Shaping a Minibinder to an Isochorismatase Family Protein

The target is an isochorismatase family protein from an unclassified Aliiglaciecola, and the sequence used may be one domain of it. The binder is a helical miniprotein of 67 residues.

Target sequence: MSQKPIRTKSSQILMVDVQSSLYTALDGAEAMLKKCLTLLTAGQRLGIPITAVEQNPQGLGNTVAPLSEFASDTFVKTTFSAFGHSPLSSHLNNLQRSQQRSDLILFGCEAHVCLLQTALDAKRAGYNSVVVWDACASRYEQDRDIAKHRLLAAQCTLVTTESLVFEWLEDYQHPQFKSLIAQIKQH

Starting binder sequence: MSLTQRIYRRLAPLIPLSEAVSGHFALQRFLLEKGFVNKNGLDTDKKPEDEDELFREFQAYFERLRQ

The two are predicted to dock like this:
Amino acid sequence: MSQKPIRTKSSQILMVDVQSSLYTALDGAEAMLKKCLTLLTAGQRLGIPITAVEQNPQGLGNTVAPLSEFASDTFVKTTFSAFGHSPLSSHLNNLQRSQQRSDLILFGCEAHVCLLQTALDAKRAGYNSVVVWDACASRYEQDRDIAKHRLLAAQCTLVTTESLVFEWLEDYQHPQFKSLIAQIKQH
Amino acid sequence: MSLTQRIYRRLAPLIPLSEAVSGHFALQRFLLEKGFVNKNGLDTDKKPEDEDELFREFQAYFERLRQ
């Protein structure tokens, strides 16, 4: 199999369950959210479609305020995997078919529950399942660590926010390079 | 839309992007202290009578934290 770079035109972003009640439990929530903000800012400026999904927002709250405005489409699910919700999976599939966006860029919470199950299902559905690991969190470190092992064993692609943004930019002469690199240095 | 989201939308254009996350956490703490959100960041049954005044109170609170 060829390994090909992740490009803006082949990417679509799915933000998984980054909801109000999660980050009140995590010491690392601020750092994780800063990575999410950097990633979504880059995606928006680079013309990459951004979709959000929420689990039980009545009980867990909506997508956190700094991030919610970046998504053009937001879905509500009852399943842990986003792929168990047909309207969402159909939306992602339409982007894949109509725009050739087979690099599914995933991040969110919890790394060992909704994020993990979504990433594994994306792999099985034929996407390049790309997990932005520094933009993923769990309440407990051991759960996050074991989820990483399962993602690697399933041959999902793991990246960091900075690495992915540089991969999208390709060239320091890109019109967005200066502003996006400045944001990366701040976070 | 939650109260946090409504107030944050008013804050966002007035701060640099580097303060977006810290601004959100400050807003959550402020609303928690006022009883408008619970410990999980969800709206309570308490509703502000005047969201414009609430936003102005938050701005003063946030400005003190930024010093």
């Amino acid at each position: 199999m060829s390994q090909k770079p992740i490009r803006t035109k082949s990417s679509q972003i799915l933000m998984v369950d980054v909801q109000s009640s999660l980050y009140t439990a995590l010491d690392g929530a601020e750092a994780m959210l800063k990575k999410c903000l950097t990633l979504l800012t880059a995606g928006q400026r680079l013309g990459i479609p951004i979709t959000a999904v929420e689990q039980n927002p009545q009980g867990l709250g909506n997508t956190v305020a700094p991030l919610s405005e970046f998504a053009s489409d937001t879905f509500v699910k009852t399943t842990f995997s986003a792929f168990g919700h047909s309207p969402l999976s159909s939306h992602l599939n339409n982007l894949q078919r109509s725009q050739q966006r087979s690099d599914l860029i995933l991040f969110g919470c919890e790394a060992h529950v909704c994020l993990l199950q979504t990433a594994l299902d994306a792999k099985r559905a034929g996407y390049n399942s790309v997990v932005v690991w520094d933009a993923c969190a769990s309440r407990y470190e051991q759960d996050r660590d074991i989820a990483k092992h399962r993602l690697l064993a399933a041959q999902c692609t793991l990246v960091t926010t900075e690495s992915l943004v540089f991969e999208w930019l390709e060239d320091y002469q890109h019109p967005q390079f200066k502003s996006l690199i400045a944001q990366i240095k701040q976070h | 839309m939650s109260l946090t989201q409504r107030i944050y939308r008013r804050l966002a254009p007035l701060i640099p992007l580097s303060e977006a996350v810290s601004g959100h956490f400050a807003l959550q703490r402020f609303l928690l202290e006022k009883g408008f959100v619970n410990k999980n960041g969800l709206d309570t049954d308490k509703k502000p009578e005047d969201e414009d005044e609430l936003f102005r109170e938050f701005q003063a609170y946030f400005e003190r934290l930024r010093q």

The site is mostly helical. At its middle lie the target's Tyr23, Leu33, Val64, Ala65 and Pro66, bordered by Glu30, Lys34 and Glu69. Leu37, Thr41 and Gln183 continue the surface in one direction, and Ser21 and Gly59 in another. The binder meets it with its first two helices and the loop that follows them. Every structure and effect described here is a prediction, and none rests on binding measurements.

Trial 1 applies S18L/F25H to the starting design. In the binder's second helix, Ser18 grazes the target's Gln186 and His187, while Phe25 rests against its Tyr23, Glu30 and Leu33. The pair is expected to reduce affinity greatly, and the model cannot place the variant reliably. A polar histidine may cover this partly hydrophobic patch poorly, although the leucine could share the blame.

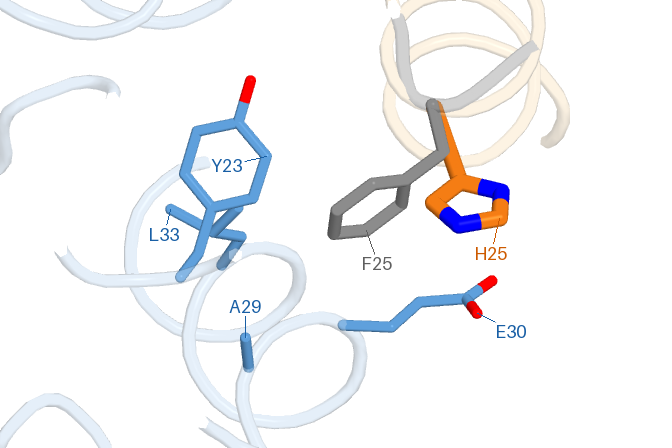
F25H, overlaid on the earlier pose near target Tyr23, Glu30 and Leu33, with the old side chain gray, the new one orange and the target's residues blue. Throughout, dashed lines are the polar contacts of just the one model drawn; some don't hold up in repeat predictions, and the text doesn't count them.

Trial 2, F25Y/L42Y, changes the same phenylalanine along with the binder's Leu42, a loop residue lying against target Gly59. Again a large reduction in affinity is expected, with no dependable binding geometry. Burying a new hydroxyl at position 25 could be costly, as could fitting a ring into the loop, and the trial cannot separate the two.

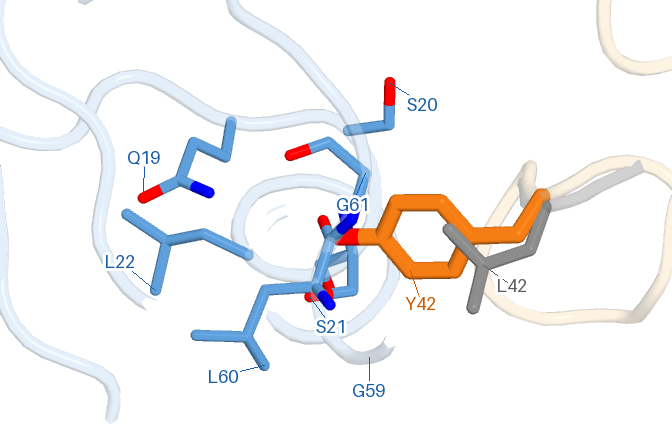
L42Y, overlaid on the earlier pose near target Ser21, Gly59, Leu60 and Gly61.

Trial 3 is H24F/N40R. The binder's His24 hydrogen-bonds to target Tyr23 and touches Pro66, and its Asn40 sits against target Ser21, joined by a backbone hydrogen bond. These swaps are expected to enhance affinity, and the variant becomes the best design so far. Phe24 gives up the hydrogen bond but reaches across the target's Tyr23, Leu33, Val64, Ala65 and Pro66, while Arg40 hydrogen-bonds to Ser21. Filling a largely nonpolar hollow with a nonpolar ring is a likely source of the gain, though the arginine may contribute.

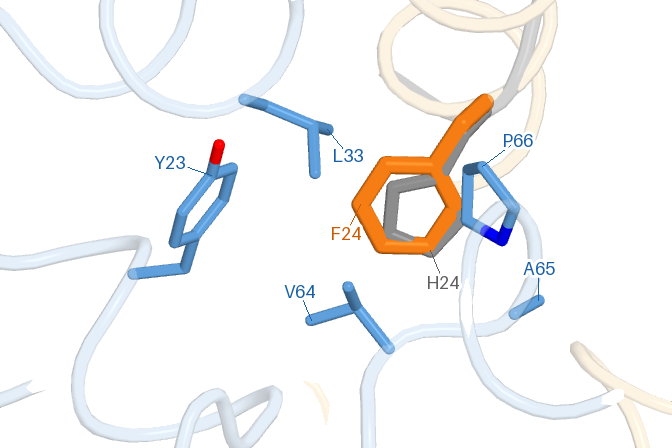
H24F among target Tyr23, Leu33, Val64, Ala65 and Pro66.

Trial 4, F24N/F25I, replaces the ring in that hollow and its neighbor, which now lies against target Tyr23, Ala29 and Glu30. Affinity is expected to fall sharply, and no trustworthy complex emerges. Asparagine is small and polar, and isoleucine branches close to the backbone, so together they probably cannot cover the surface the rings did.

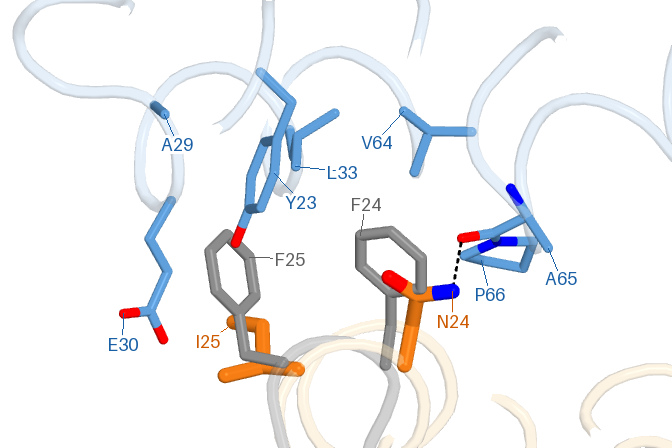
F24N/F25I with target Tyr23, Glu30, Leu33 and Pro66.

In trial 5, L17Y/G41A, the binder's Leu17 starts out against target Leu37 and Gln183, and its Gly41 only brushes Ser20 and Thr24. The variant is expected to enhance affinity and is carried forward. Tyr17 extends over the target's Leu37, Thr41, Gln183 and His187 and hydrogen-bonds to Thr41, while Ala41 settles against Ser20. The binder's Ser18 also gains a backbone hydrogen bond to target Gln186. Tyrosine seems suited to this mixed surface, offering a ring to the leucine and a hydroxyl to the threonine, but the alanine's share is unknown.

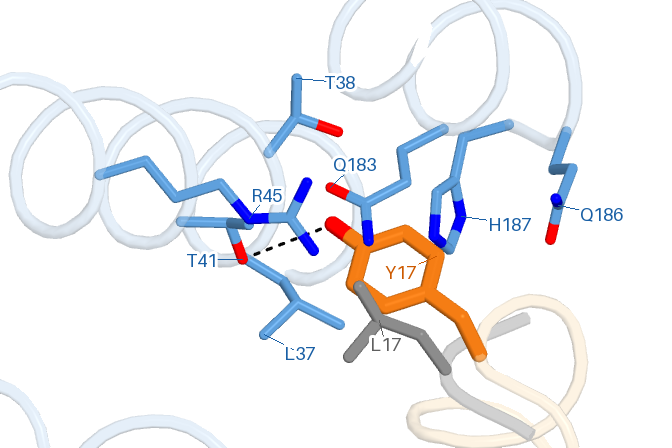
L17Y beside target Leu37, Thr41, Gln183 and His187.

Trial 6 makes V21N/F24I. The binder's Val21 nestles against target Leu33 and Lys34, next to the hollow held by Phe24. A steep drop in affinity is expected, and the binder's placement becomes uncertain. Asparagine would bring an amide to a hydrophobic contact, and isoleucine lacks the ring's breadth; either might disrupt the center of the interface.

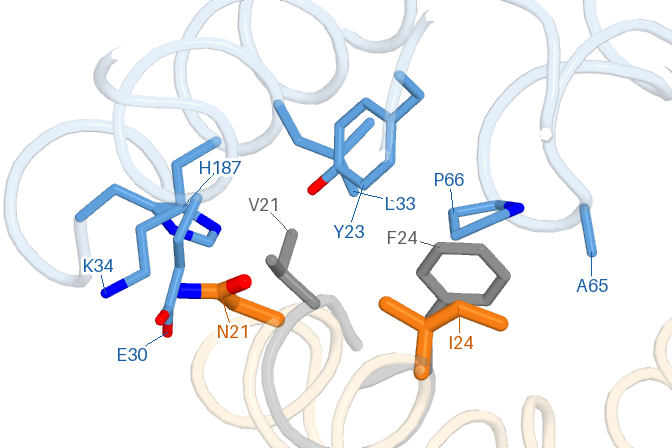
V21N/F24I, overlaid on the earlier pose near target Tyr23, Leu33, Lys34 and Pro66.

Trial 7, Y17H/K39H, exchanges the binder's tyrosine over target Leu37 and Thr41, plus a loop lysine that skims target Thr24. Expected affinity is about unchanged, and the swaps are not kept. His17 still covers Leu37, Thr41 and Gln183 and now hydrogen-bonds to Gln183, although the contact with His187 and the bond from binder Ser18 disappear. His39 remains peripheral. Position 17 apparently accepts another ring with a polar group.

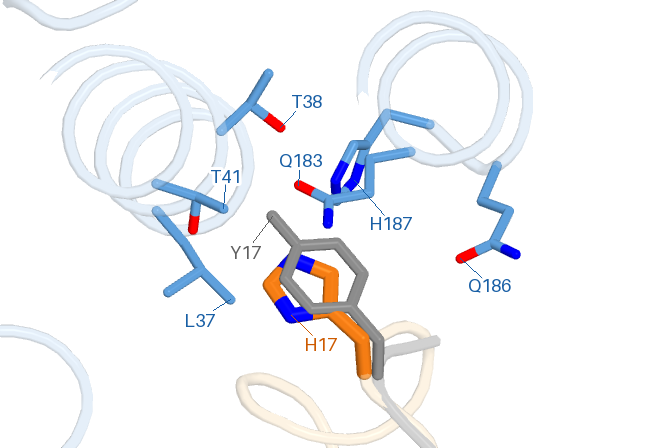
Y17H beside target Leu37, Thr41 and Gln183.

Trial 8 is D52S, in the binder's third helix, where Asp52 has no lasting contact with the target. No appreciable change in affinity is expected, and the aspartate stays. Serine makes no steady contact either, which probably explains the indifference.

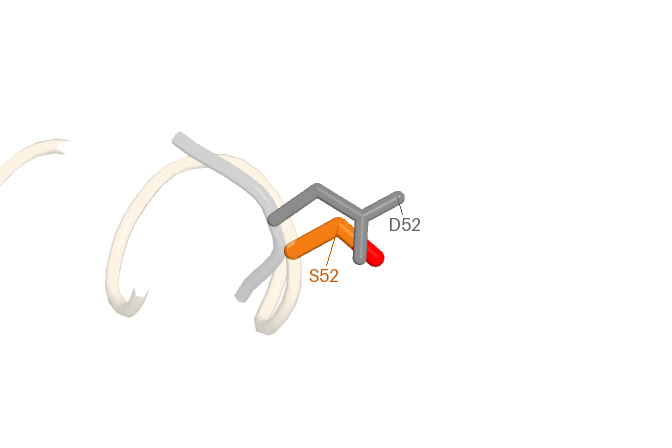
D52S, with no target residue close enough to be drawn.

Trial 9 changes one residue, F24M, at the ring spanning the target's hollow from Tyr23 to Pro66. This swap is expected to reduce affinity and is set aside. Met24 keeps Tyr23 and Pro66 but loses Leu33, Val64 and Ala65, and a new hydrogen bond from binder Gln5 to the backbone of target Thr63 does not make up the difference. Because the swap stands alone, it suggests that hydrophobicity is insufficient here and that the broad, flat shape of phenylalanine matters.

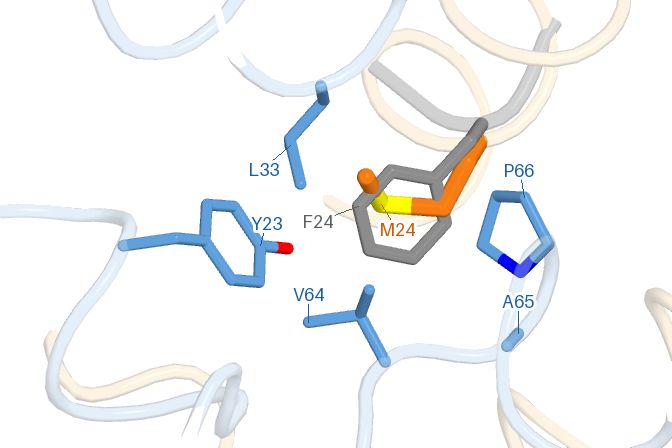
F24M among target Tyr23, Leu33, Val64, Ala65 and Pro66.

Trial 10, Y8W/F24H, alters both Phe24 and the binder's Tyr8, which lies over target Ala65 and Pro66 from the first helix. The combination is expected to reduce affinity, so neither swap is retained. Trp8 has the same partners as the tyrosine, whereas His24 holds only Pro66. The poorly filled hollow is the likelier cause, consistent with trials 3 and 9.

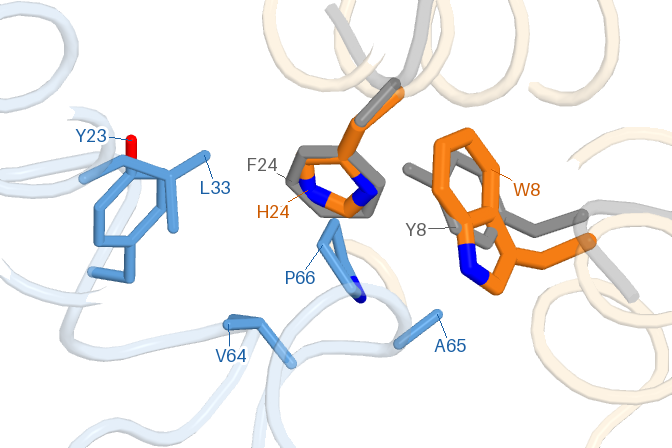
Y8W/F24H near target Tyr23, Ala65 and Pro66.

Trial 11 brings in Q5K/F25M. Beforehand, the binder's Gln5 touches target Ala65, and Phe25 lies against Tyr23, Ala29 and Glu30. Enhanced affinity is expected, making this the best design so far. Lys5 hydrogen-bonds to target Ser68 and forms a salt bridge with Glu69, and Met25 stays against Tyr23 and Glu30. Elsewhere, binder Tyr17 gains a hydrogen bond to the backbone of target Leu37, while Phe24 slips off Leu33. The added charge pairing is a plausible benefit, and flexible methionine may fit its patch well, but neither is tested alone.

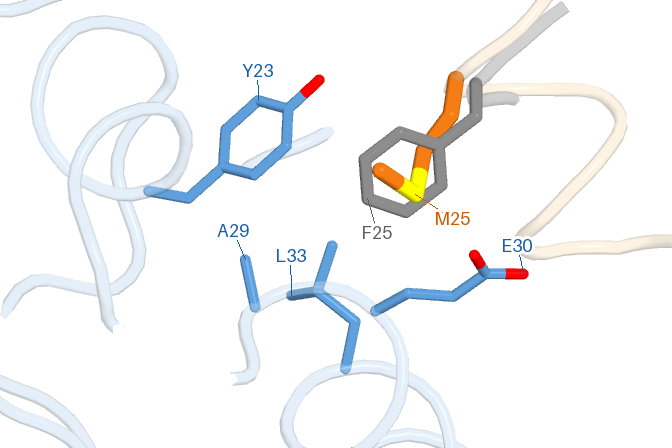
F25M beside target Tyr23, Ala29, Glu30 and Leu33.

In trial 12, R9E/V21F, the binder's Arg9 begins in a salt bridge with target Glu69, and Val21 fits against Leu33, Lys34 and Leu37. The swaps are expected to reduce affinity severely, leaving no reliable model of the complex. Glutamate would face a like charge, and phenylalanine may be too bulky for the valine's space. Either could be enough.

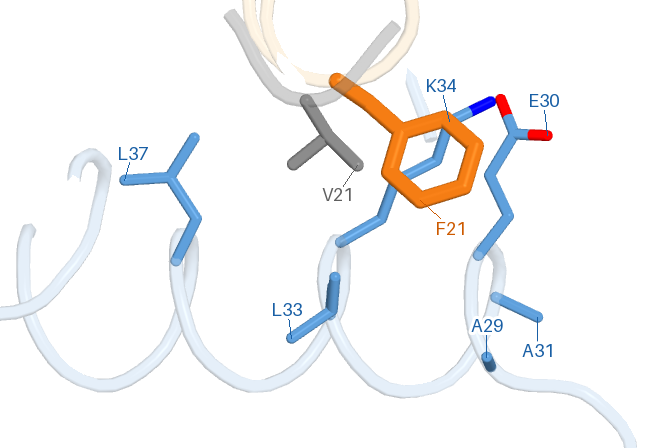
V21F, overlaid on the earlier pose near target Leu33, Lys34 and Leu37.

Trial 13 is Y17P/M25F. The binder's Tyr17 reaches from target Leu37 to His187, hydrogen-bonding to Thr41 and the Leu37 backbone, and Met25 touches Tyr23 and Glu30. Lower affinity is expected, and the pair is dropped. Pro17 makes only glancing contact with Leu37, while Phe25 keeps the methionine's partners and adds Leu33. Since phenylalanine served at position 25 in earlier designs, losing the tyrosine's contacts is the more probable cause.

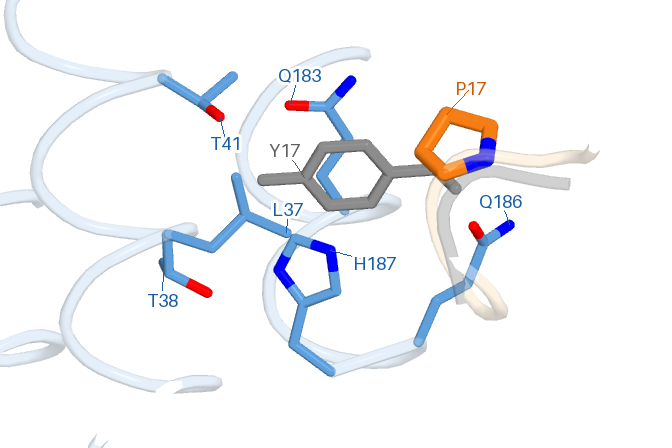
Y17P beside target Leu37, Thr41, Gln183 and His187.

Trial 14, S22Y/L42Y, concerns two lightly engaged binder residues: Ser22 near target Glu30, and Leu42 near Ser21 and the stretch from Gln58 to Gly61. The variant is expected to reduce affinity and is not adopted. Tyr22 hardly engages, but Tyr42 lies against target Pro57, Gln58 and Gly61 and hydrogen-bonds to the Pro57 backbone. Binder Gln28 also gains contacts, while Tyr17 eases off target Thr41 and Arg40 loses its backbone bond to Ser21. These mixed changes do not clearly explain the result.

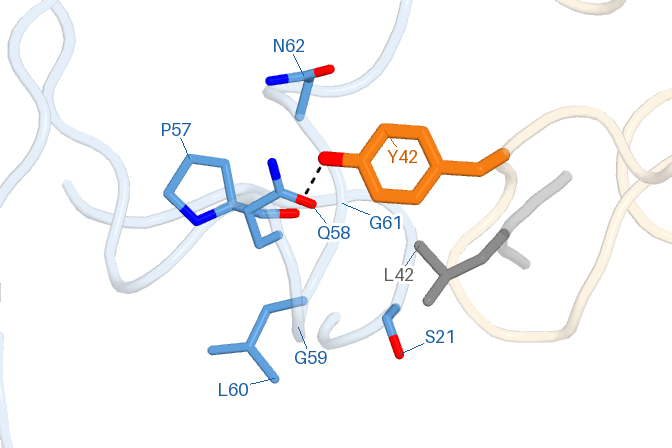
L42Y beside target Pro57, Gln58, Gly59 and Gly61.

Trial 15 applies V21Q/F24Y to the binder's valine against target Leu33, Lys34 and Leu37 and its phenylalanine against Tyr23, Val64, Ala65 and Pro66. The expected reduction in affinity is large, and the model finds no convincing placement. Both swaps add polar groups to largely nonpolar contacts, where they may shed water without finding hydrogen-bond partners.

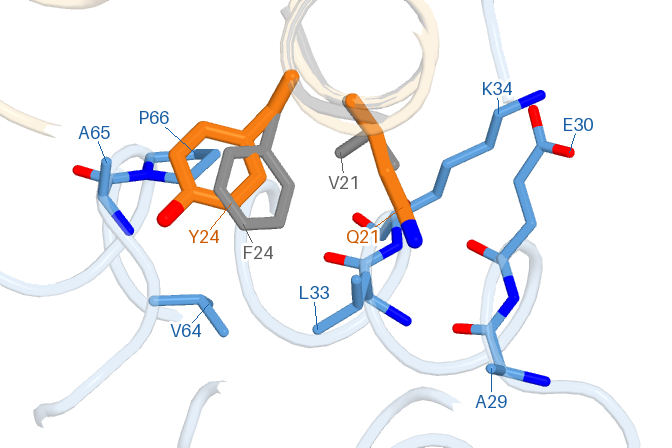
V21Q/F24Y, overlaid on the earlier pose near target Leu33, Lys34, Val64 and Pro66.

Trial 16, Y8E, replaces the binder's ring over target Ala65 and Pro66. By itself, this swap is expected to reduce affinity greatly. Glu8 touches only Ala65, and binder Lys5 loses its salt bridge to target Glu69, although Arg40 gains a hydrogen bond to Ser21. Aromatic rings stack well on proline, so the likely cost is an uncovered Pro66, compounded by negative charge near Glu69.

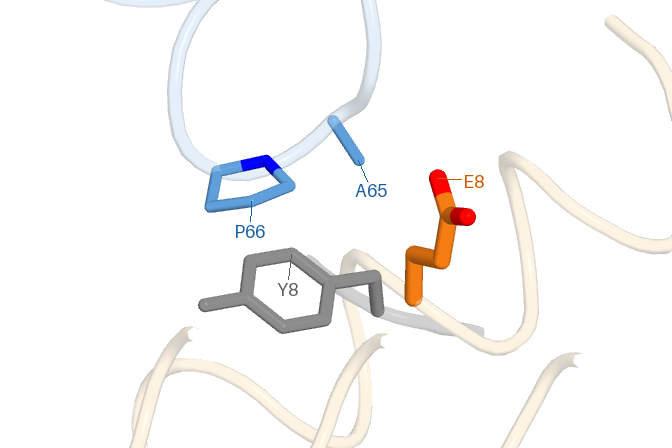
Y8E beside target Ala65 and Pro66.

Trial 17 is A20W, at a binder alanine that scarcely reaches target Leu37 and Pro66. The swap is expected to enhance affinity and joins the best design so far. Trp20 rests against Leu37, while binder Tyr17 gives up its hydrogen bond to that residue's backbone. The gain belongs to this swap alone, and probably comes from the large indole burying hydrophobic surface that alanine left open.

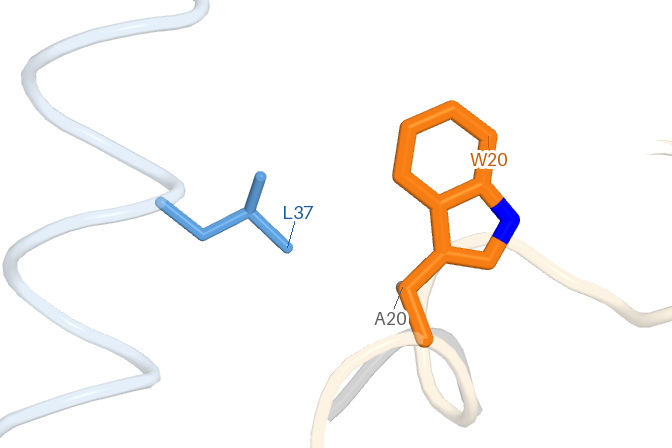
A20W beside target Leu37.

Trial 18, V21I, adds a carbon to the binder side chain lying against target Leu33, Lys34 and Leu37. Affinity is expected to stay much the same, so valine remains. Ile21 keeps those contacts and also reaches Pro66. The position seems to tolerate a slightly larger aliphatic group without rewarding it.

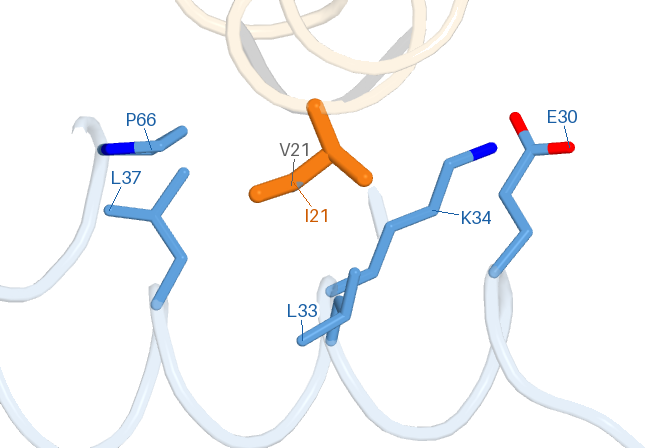
V21I among target Leu33, Lys34, Leu37 and Pro66.

The best design overall comes from trial 17 and carries Q5K/L17Y/A20W/H24F/F25M/N40R/G41A. Its interface is modelled with confidence, and it is expected to have much higher affinity than the starting design.

Final binder sequence: MSLTKRIYRRLAPLIPYSEWVSGFMALQRFLLEKGFVNKRALDTDKKPEDEDELFREFQAYFERLRQ

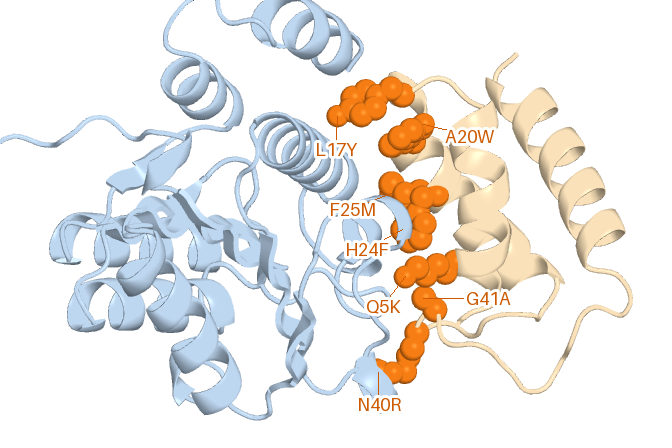
The final complex, with the target pale blue, the binder pale orange and the side chains that differ from the start as orange spheres.

For this target, the predictions favor a hydrophobic core supplied by the binder's second helix. They prefer phenylalanine at position 24 for the hollow of target Tyr23, Val64, Ala65 and Pro66, valine or isoleucine at 21 against Leu33, and tryptophan at 20 against Leu37. Methionine or phenylalanine serves at 25, and position 17 suits a ring that can hydrogen-bond, either tyrosine or histidine. On the first helix, they favor an aromatic residue at 8 over target Pro66, with positive charges at 5 and 9 facing Glu69. Arg40 and Ala41 in the binder's loop add contacts around target Ser20 and Ser21, though their separate value is untested.

The clearest swaps to avoid are glutamate at binder position 8 and methionine at 24, each predicted to weaken binding on its own. Paired swaps also argue, less decisively, against polar groups at 21, 24 and 25, isoleucine at 24 or 25, a bulky ring at 21, negative charge at 9, proline at 17 and tyrosine at 42.